# Antibody Fv mutants against a bacterial acyltransferase

Target, a bacterial acyltransferase: MITPSELISFPGGRLEIGNSVYINRGTTISAFKSVTIGNNCQIGTHCIITDNDLHSAEDHLARPESRPVVIEDDTWLGTRVIVLKGVTIGRGSSIGAGSVVTRSIPRHSIAAGVPARVIRRLETR

Starting Fv, numbered sequentially along each chain: VH: QVQLVQSGPEVKKPGTSMKISCKASGFTFSDYGIQWVRQARGQRLEWIGWILVGVNLKNYAQKFQERVTITRDMSTSTAYMELSSLRSEDTAVYYCAAISTDDDLKEYWGQGTLVTVSS VL: DIQMTQSPSSLSASVGDRVTITCRASQSGISNYNWYQQKPGRAPKLLIYAISNLQSGVPSRFSGSGSGTDFTLTISSLQPEDFATYYCQQQYGSTSTFGQGTKLEIK

The predicted pose of the binder on its target:
Amino acid sequence: MITPSELISFPGGRLEIGNSVYINRGTTISAFKSVTIGNNCQIGTHCIITDNDLHSAEDHLARPESRPVVIEDDTWLGTRVIVLKGVTIGRGSSIGAGSVVTRSIPRHSIAAGVPARVIRRLETR
Amino acid sequence: QVQLVQSGPEVKKPGTSMKISCKASGFTFSDYGIQWVRQARGQRLEWIGWILVGVNLKNYAQKFQERVTITRDMSTSTAYMELSSLRSEDTAVYYCAAISTDDDLKEYWGQGTLVTVSS
Amino acid sequence: DIQMTQSPSSLSASVGDRVTITCRASQSGISNYNWYQQKPGRAPKLLIYAISNLQSGVPSRFSGSGSGTDFTLTISSLQPEDFATYYCQQQYGSTSTFGQGTKLEIK
């Protein structure tokens, strides 16, 4: 874990990061409830991983619930990927640059787009 | 009933700004992205940018980066796109579109707003 | 900039014909590709998302395929309502780029 990034765990929040995780510069991880990153993950530059919505001061009255985010082992996120609340990115998956992940991604999958959708499944054992 | 209703057509002089509204109804506004696309007469679709409403995150196409501002108002479920320093080549129909995260990836498009820039 | 080369730029065909439209991206990388239909005076309509998935409510005569930088929209048996302009769209790096369009006309 090696770069200028913002890793924020708020009071009552939990941020867990496994072994051999690389988080590139400019990435923000915000844990209001729970964010878990498994082993051997690679996170690109300027990603946003958040388990809750971000608000301006004038929007604070519309605050929605937080929901845990899980990035399972051996996951690769391209540059500028956004992972939203309640998402699980399954083991061994890759997320294309600039994707917005609004729903969970199955294991051993390649996903891309806004919103991200699976574009290819990798063979599994 | 899901709808995106855009503000009406505009005629503008070069060097001024225009701002189009896109009012959403019939879905949870905060769970959507709103993208903006324009099309000049006889031309291809041209992507301008988007806003992810719930987290207020934005990105713009390079071409528009210095002139476009996309915003939203949560209390009225309305997205806005403002383009400054207008030129005649900005004459186009401007669309907003909501990118749904429902099971079948539904997209909802506004009716379009014609903006005419002439001296 | 990523370039999307769509081919052909226009096409004349008859009802019942099989039609193929191609789209080539100038850059590789993990990217999403969609296909849109647009009729004059109307907003675009999503046909195919994530390369090959048919959008709900779109007839099964439409299909998408491709890999790498080459992507194809196929209409297996052309119907009168299919005469329109078709666009491919790439989503990469937080931005989106449309092809120049293919106008499908009645022969």
């Amino acid at each position: 874990m090696i770069t200028p990034s913002e890793l924020i765990s708020f009071p009552g929040g939990r941020l867990e990061i496994g072994n051999s995780v690389y988080i590139n510069r400019g990435t923000t991880i915000s844990a209001f409830k729970s964010v878990t990153i498994g082993n051997n993950c690679q996170i690109g530059t300027h990603c946003i991983i958040t388990d809750n919505d971000l608000h301006s001061a004038e929007d604070h009255l519309a605050r929605p619930e937080s929901r845990p985010v899980v990035i399972e082992d051996d996951t690769w996120l391209g540059t500028r990927v956004i992972v939203l609340k309640g998402v699980t990115i399954g083991r061994g998956s890759s997320i294309g640059a600039g994707s917005v992940v609004t729903r969970s991604i199955p294991r051993h999958s390649i996903a891309a787009g806004v919103p991200a959708r699976v574009i290819r499944r990798l063979e599994t054992r | 009933q899901v709808q995106l209703v855009q503000s009406g057509p505009e005629v503008k002089k070069p060097g001024t700004s225009m701002k189009i509204s896109c009012k959403a109804s019939g879905f949870t506004f905060s769970d959507y992205g709103i993208q903006w696309v324009r099309q000049a007469r006889g031309q291809r679709l041209e992507w301008i940018g988007w806003i992810l409403v719930g987290v207020n995150l934005k990105n713009y196409a390079q071409k528009f980066q210095e002139r476009v501002t996309i915003t939203r108002d949560m209390s009225t479920s309305t997205a806005y796109m403002e383009l400054s320093s207008l030129r005649s080549e900005d004459t186009a129909v401007y669309y907003c579109a909501a990118i749904s995260t429902d099971d079948d990836l539904k997209e909802y498009w506004g009716q379009g707003t014609l903006v005419t820039v002439s001296s | 900039d990523i370039q999307m080369t769509q081919s052909p730029s226009s096409l004349s065909a008859s009802v019942g014909d099989r039609v193929t439209i191609t789209c080539r991206a100038s850059q590789s990388g993990i990217s999403n590709y969609n296909w849109y239909q647009q009729k004059p005076g109307r907003a675009p309509k999503l046909l195919i998302y994530a390369i090959s998935n048919l959008q709900s409510g779109v007839p099964s005569r439409f299909s998408g395929s491709g890999s790498g930088t080459d992507f194809t929209l196929t209409i297996s048996s052309l119907q009168p309502e299919d005469f329109a302009t078709y666009y491919c769209q790439q989503q990469y790096g937080s931005t989106s780029t449309f092809g120049q369009g293919t106008k499908l006309e009645i022969k």

All structures and outcomes below were computed, with each verdict resting on a predicted interface score rather than an experiment.

## Mutant 1

Mutating light isoleucine 51 to valine left predicted affinity essentially unchanged. Both residues packed against target Ile119 from CDR-L2, suggesting that the extra carbon of isoleucine was dispensable. The starting sequence remained the working design.

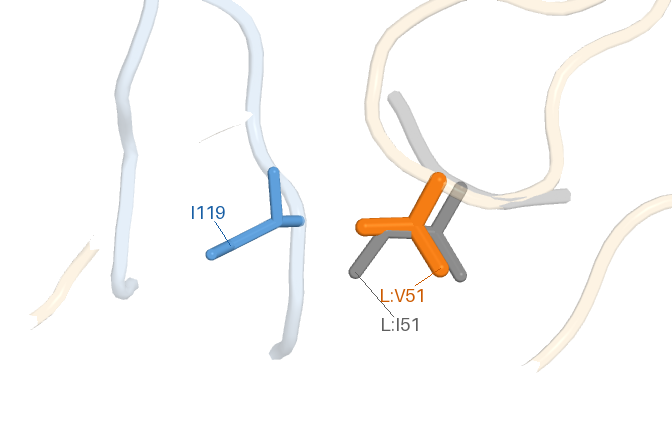
Light isoleucine 51 to valine beside target Ile119, with the old side chain gray, the new one orange and the target blue. In every panel, a dashed line is a polar contact in that particular model; some don't hold up in repeat predictions, and the text doesn't count them.

## Mutant 2

Heavy aspartate 102 to leucine, with light isoleucine 51 to tryptophan, was predicted to bind worse. In CDR-H3, Asp102 had grazed target Arg103 and Arg117, whereas Leu102 made a backbone hydrogen bond to Arg117. Light Trp51 still met target Ile119, but packing was lost at target Asp53, Gly113 and Pro115. Either the missing charge or the bulky ring could have been responsible, and neither was kept.

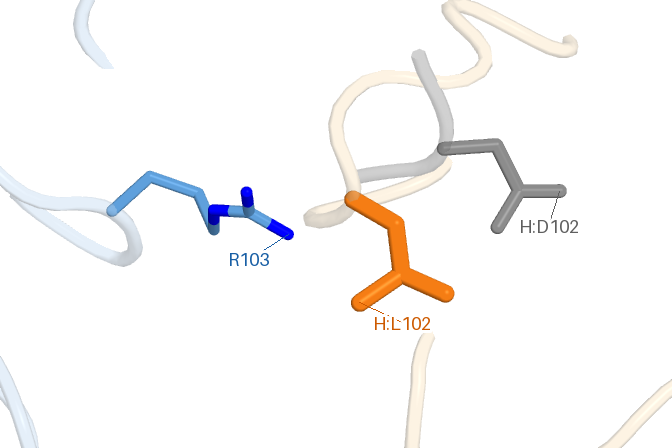
Heavy aspartate 102 to leucine, with target Arg103.

## Mutant 3

Heavy aspartate 103 to glycine came out far behind in the prediction, and the complex could not be modelled reliably. This CDR-H3 aspartate had made no persistent target contact, so direct interactions did not explain the result. It may have supported the loop's shape.

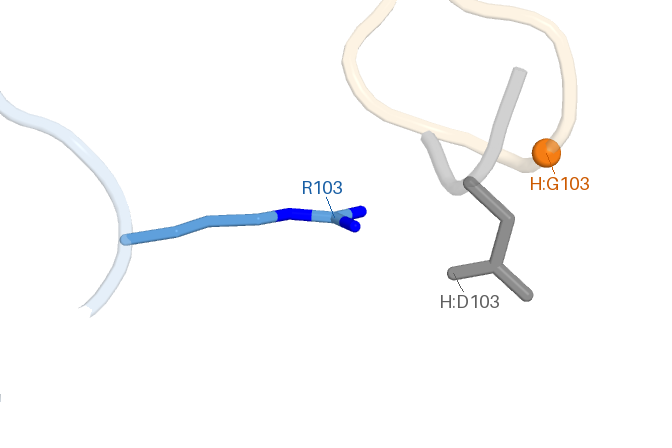
Heavy aspartate 103 to glycine, with target Arg103.

## Mutant 4

With heavy aspartate 103 changed to threonine, predicted affinity fell sharply. Thr103 only brushed target Arg103, and packing elsewhere on target Asp53, Ala112 and Gly113 disappeared. Glycine's flexibility therefore seemed an incomplete explanation for mutant 3, and aspartate's charge or geometry probably mattered. Heavy Asp103 stayed.

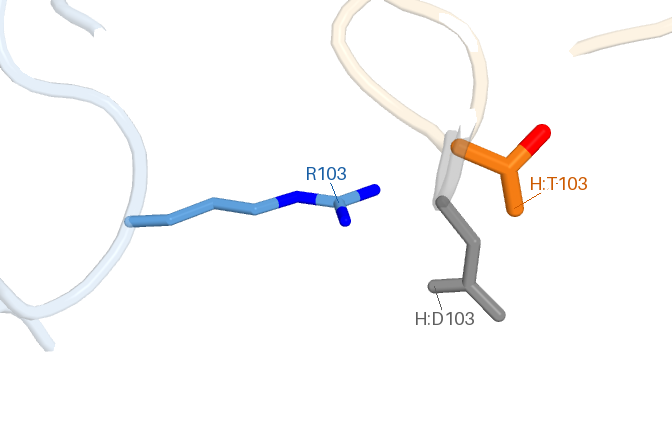
Heavy aspartate 103 to threonine, with target Arg103.

## Mutant 5

Heavy valine 55 to isoleucine and light serine 94 to phenylalanine were together computed to be unfavorable. In CDR-H2, Ile55 retained valine's packing on target Leu54 and Leu84 but not Asp53. In CDR-L3, Ser94 had made only glancing contacts, whereas Phe94 covered target Ile82 and Val100 and formed a backbone hydrogen bond with Gly98. These plausible gains left the decline unexplained, and the pair was dropped.

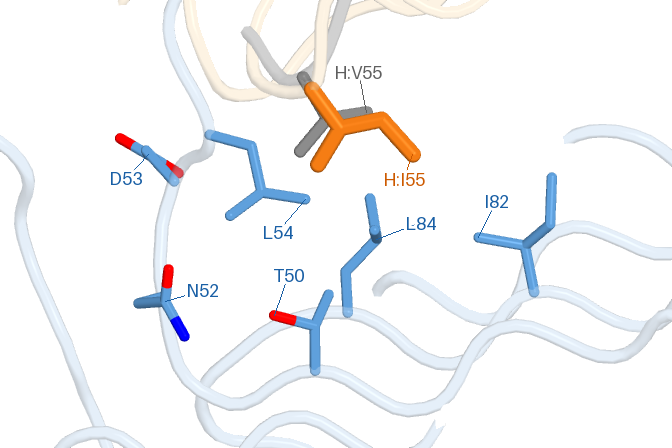
Heavy valine 55 to isoleucine, with target residues including Asp53, Leu54 and Leu84.

## Mutant 6

Combining heavy leucine 105 to serine with light serine 94 to phenylalanine raised predicted affinity. Heavy Leu105, in CDR-H3, had skimmed target Arg117, and serine made no lasting contact. Light Phe94 packed on target Ile82 and Gly98, while heavy Ser100 and Thr101 gained backbone hydrogen bonds to target Arg117 and Thr102, respectively.

The aromatic ring plausibly suited this nonpolar patch, but its opposite outcomes in mutants 5 and 6 showed that the accompanying mutation mattered. Both mutations entered the working design.

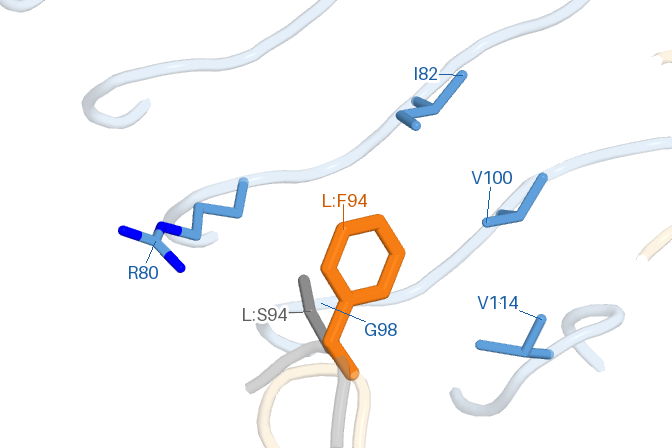
Light serine 94 to phenylalanine, with target Arg80, Ile82, Gly98, Val100 and Val114.

## Mutant 7

Light alanine 50 to methionine was predicted to bind much worse and yielded no dependable binding orientation. Ala50, in CDR-L2, had rested against Ile119 on a target strand. There was probably too little room for a long side chain, and alanine was retained.

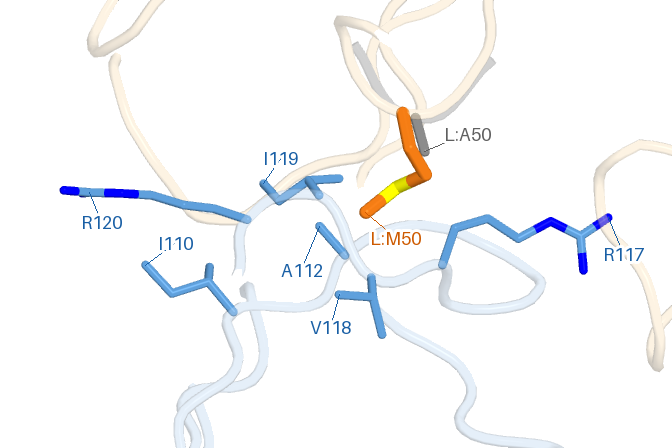
Light alanine 50 to methionine, laid onto the earlier design's pose, with target residues including Ile110, Ala112, Arg117 and Ile119.

## Mutant 8

Heavy aspartate 103 to glutamate, paired with light serine 31 to alanine, was inferior by the score. In CDR-L1, Ala31 stayed as marginal to target Ala112 and Ile119 as serine had been. Heavy Glu103 kept a faint contact with target Arg103 but not Arg117, and heavy Ser100 and Asp104 lost their hydrogen bond and packing, respectively, with that Arg117. Glutamate's extra length may have disturbed CDR-H3 despite the preserved charge, although it was not tested alone. Neither mutation was adopted.

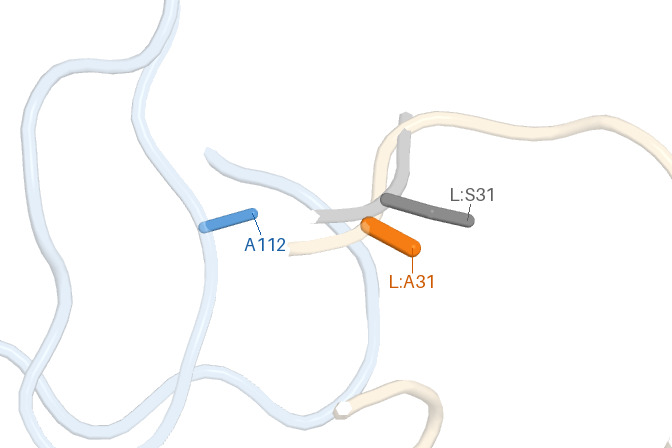
Light serine 31 to alanine, with target Ala112.

## Mutant 9

Heavy glycine 33 to valine, together with light glycine 93 to tyrosine, came out ahead in the prediction. In CDR-H1, Val33 reached target Pro115, where glycine had made no stable contact. In CDR-L3, Tyr93 preserved the backbone hydrogen bond with target Ala97, added packing on Thr79, Arg80 and Ala97, and hydrogen-bonded to Arg80.

Filling the space beside these glycines apparently outweighed some lost CDR-H2 packing, though the contributions could not be separated. The working design took both mutations.

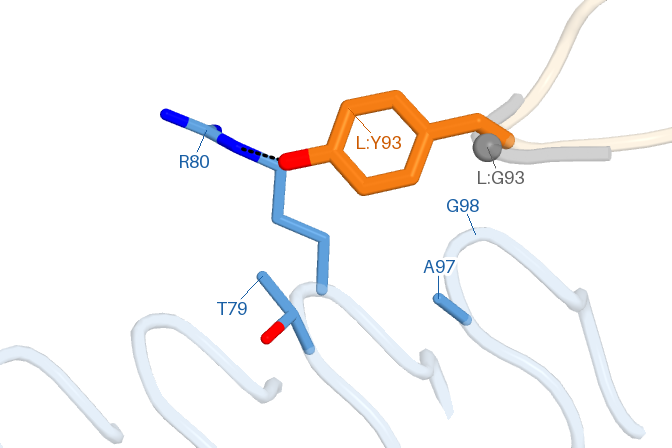
Light glycine 93 to tyrosine, with target Thr79, Arg80, Ala97 and Gly98.

## Mutant 10

Light threonine 95 to leucine was computed to be neutral. Neither side chain engaged the target from this CDR-L3 position, so the added hydrophobicity presumably had nothing to act on. Threonine was kept.

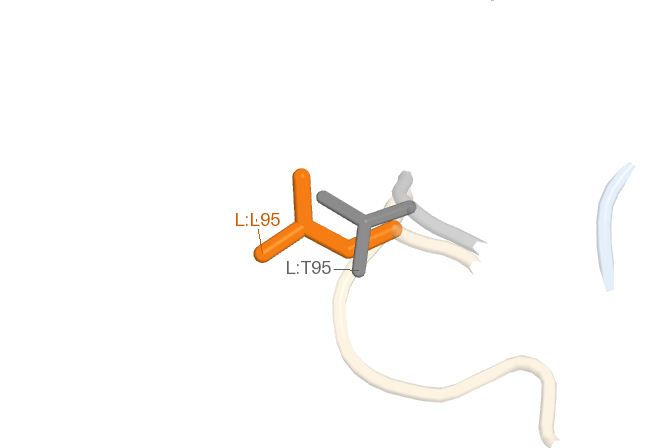
Light threonine 95 to leucine, with no target residue close enough to draw.

## Mutant 11

Light serine 96 to phenylalanine was predicted to bind better. Serine had made no consistent contact from CDR-L3, whereas Phe96 packed on target Val114, as heavy Val33 now did too. Burying this hydrophobic loop residue probably more than offset the lost backbone hydrogen bond from heavy Thr101 to target Thr102. The mutant became the working design.

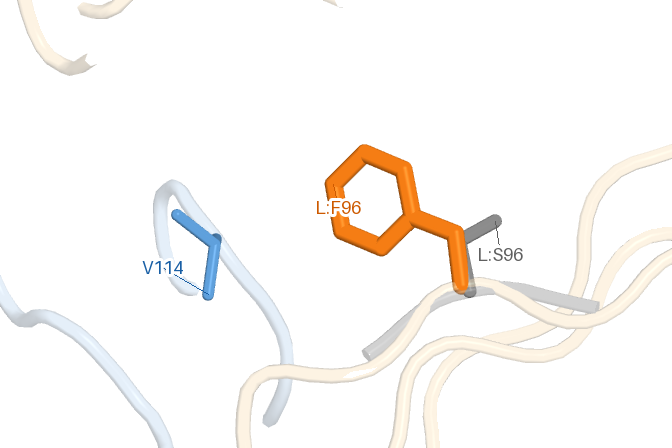
Light serine 96 to phenylalanine, with target Val114.

## Mutant 12

Light serine 31 to glycine finished about level in the prediction and was not carried forward. Both residues lay at the fringe of target Ala112 and Ile119. This tolerance hinted that heavy Glu103 had been the costlier change in mutant 8.

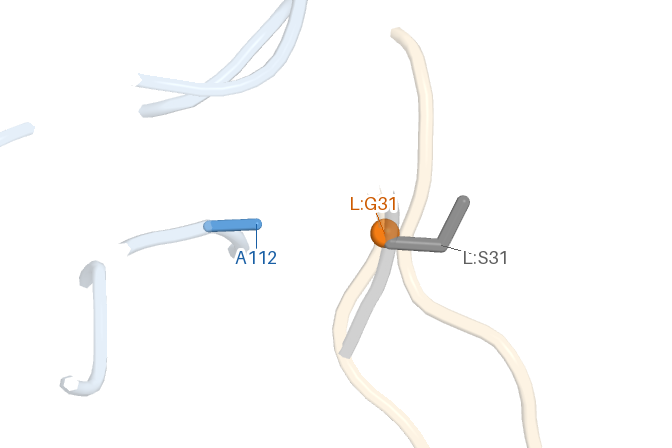
Light serine 31 to glycine, with target Ala112.

## Mutant 13

Predicted affinity dropped steeply for heavy serine 100 to alanine with light asparagine 32 to arginine, and no reliable complex emerged. Heavy Ser100 had made a backbone hydrogen bond to target Arg117, while light Asn32, in CDR-L1, had fitted against target Ala112, Arg117 and Ile119. A long cation there might have crowded the strands and repelled Arg117, but an effect of the alanine could not be excluded. Both were discarded.

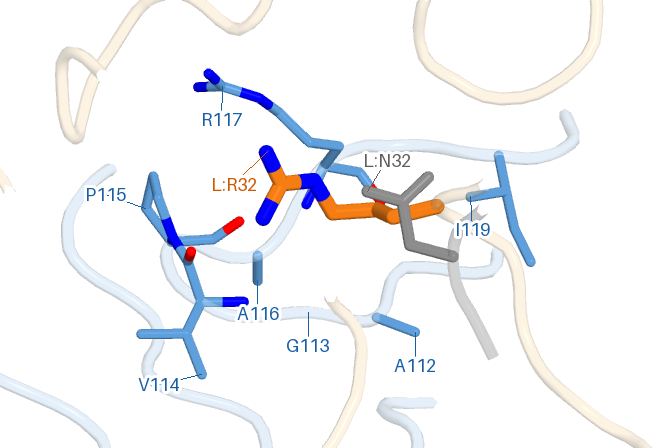
Light asparagine 32 to arginine, laid onto the earlier design's pose, with target residues including Ala112, Arg117 and Ile119.

## Mutant 14

Heavy aspartate 104 to tryptophan, with light tyrosine 93 to threonine, was far inferior by the score. In CDR-H3, Trp104 still packed on target Arg117 but could not replace aspartate's salt bridges to Arg103 and Arg117. Light Thr93 kept the backbone bond to target Ala97 but lost tyrosine's packing on Thr79, Arg80 and Ala97. Either loss could have mattered, and the working design was unchanged.

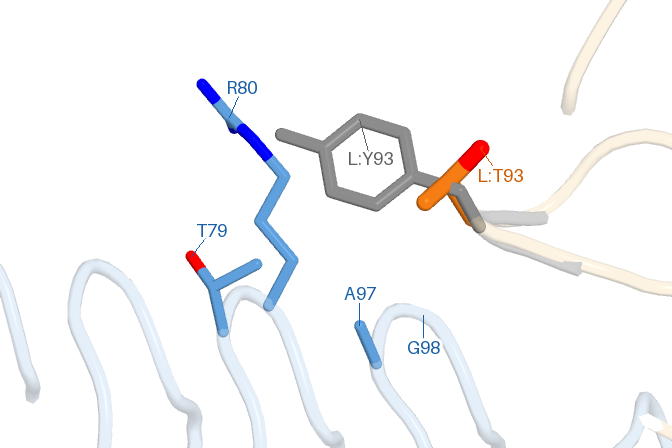
Light tyrosine 93 to threonine, with target Thr79, Arg80, Ala97 and Gly98.

## Final design and target preferences

Mutant 11 was the best overall, with a confidently modelled interface and much higher predicted affinity than the start. It carried heavy Val33 and Ser105, and light Tyr93, Phe94 and Phe96.

Final sequence: VH: QVQLVQSGPEVKKPGTSMKISCKASGFTFSDYVIQWVRQARGQRLEWIGWILVGVNLKNYAQKFQERVTITRDMSTSTAYMELSSLRSEDTAVYYCAAISTDDDSKEYWGQGTLVTVSS VL: DIQMTQSPSSLSASVGDRVTITCRASQSGISNYNWYQQKPGRAPKLLIYAISNLQSGVPSRFSGSGSGTDFTLTISSLQPEDFATYYCQQQYYFTFTFGQGTKLEIK

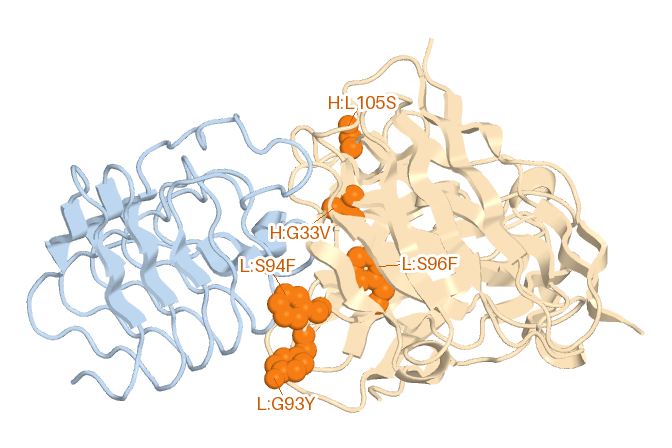
The final complex, with the target pale blue, the binder pale orange and side chains that differ from the start as orange spheres.

The predictions favored hydrophobic cover for the target's loops. Light Phe96 with heavy Val33 and Trp50 met target Val114, and heavy Val33 and Ile99 met Pro115. Light Tyr93 and Phe94 spread aromatic rings over target Thr79, Arg80, Ile82 and Val100 while their backbones paired with Ala97 and Gly98. Of these mutations, only light Phe96 was shown to be favorable by itself.

Target Arg103 and Arg117 appeared to call for an acidic CDR-H3, with heavy Asp104 bridging both and heavy Asp103 retained despite little direct contact. The strands around target Ala112 and Ile119 seemed to suit compact residues: light Asn32, Ala50, and isoleucine or valine at 51. Light positions 31 and 95 offered no gain with the residues tried. The predictions argued against replacing heavy Asp103 or lengthening light Ala50 and, less certainly because the mutations were paired, against removing the other CDR-H3 charges or placing bulky or cationic side chains against those strands.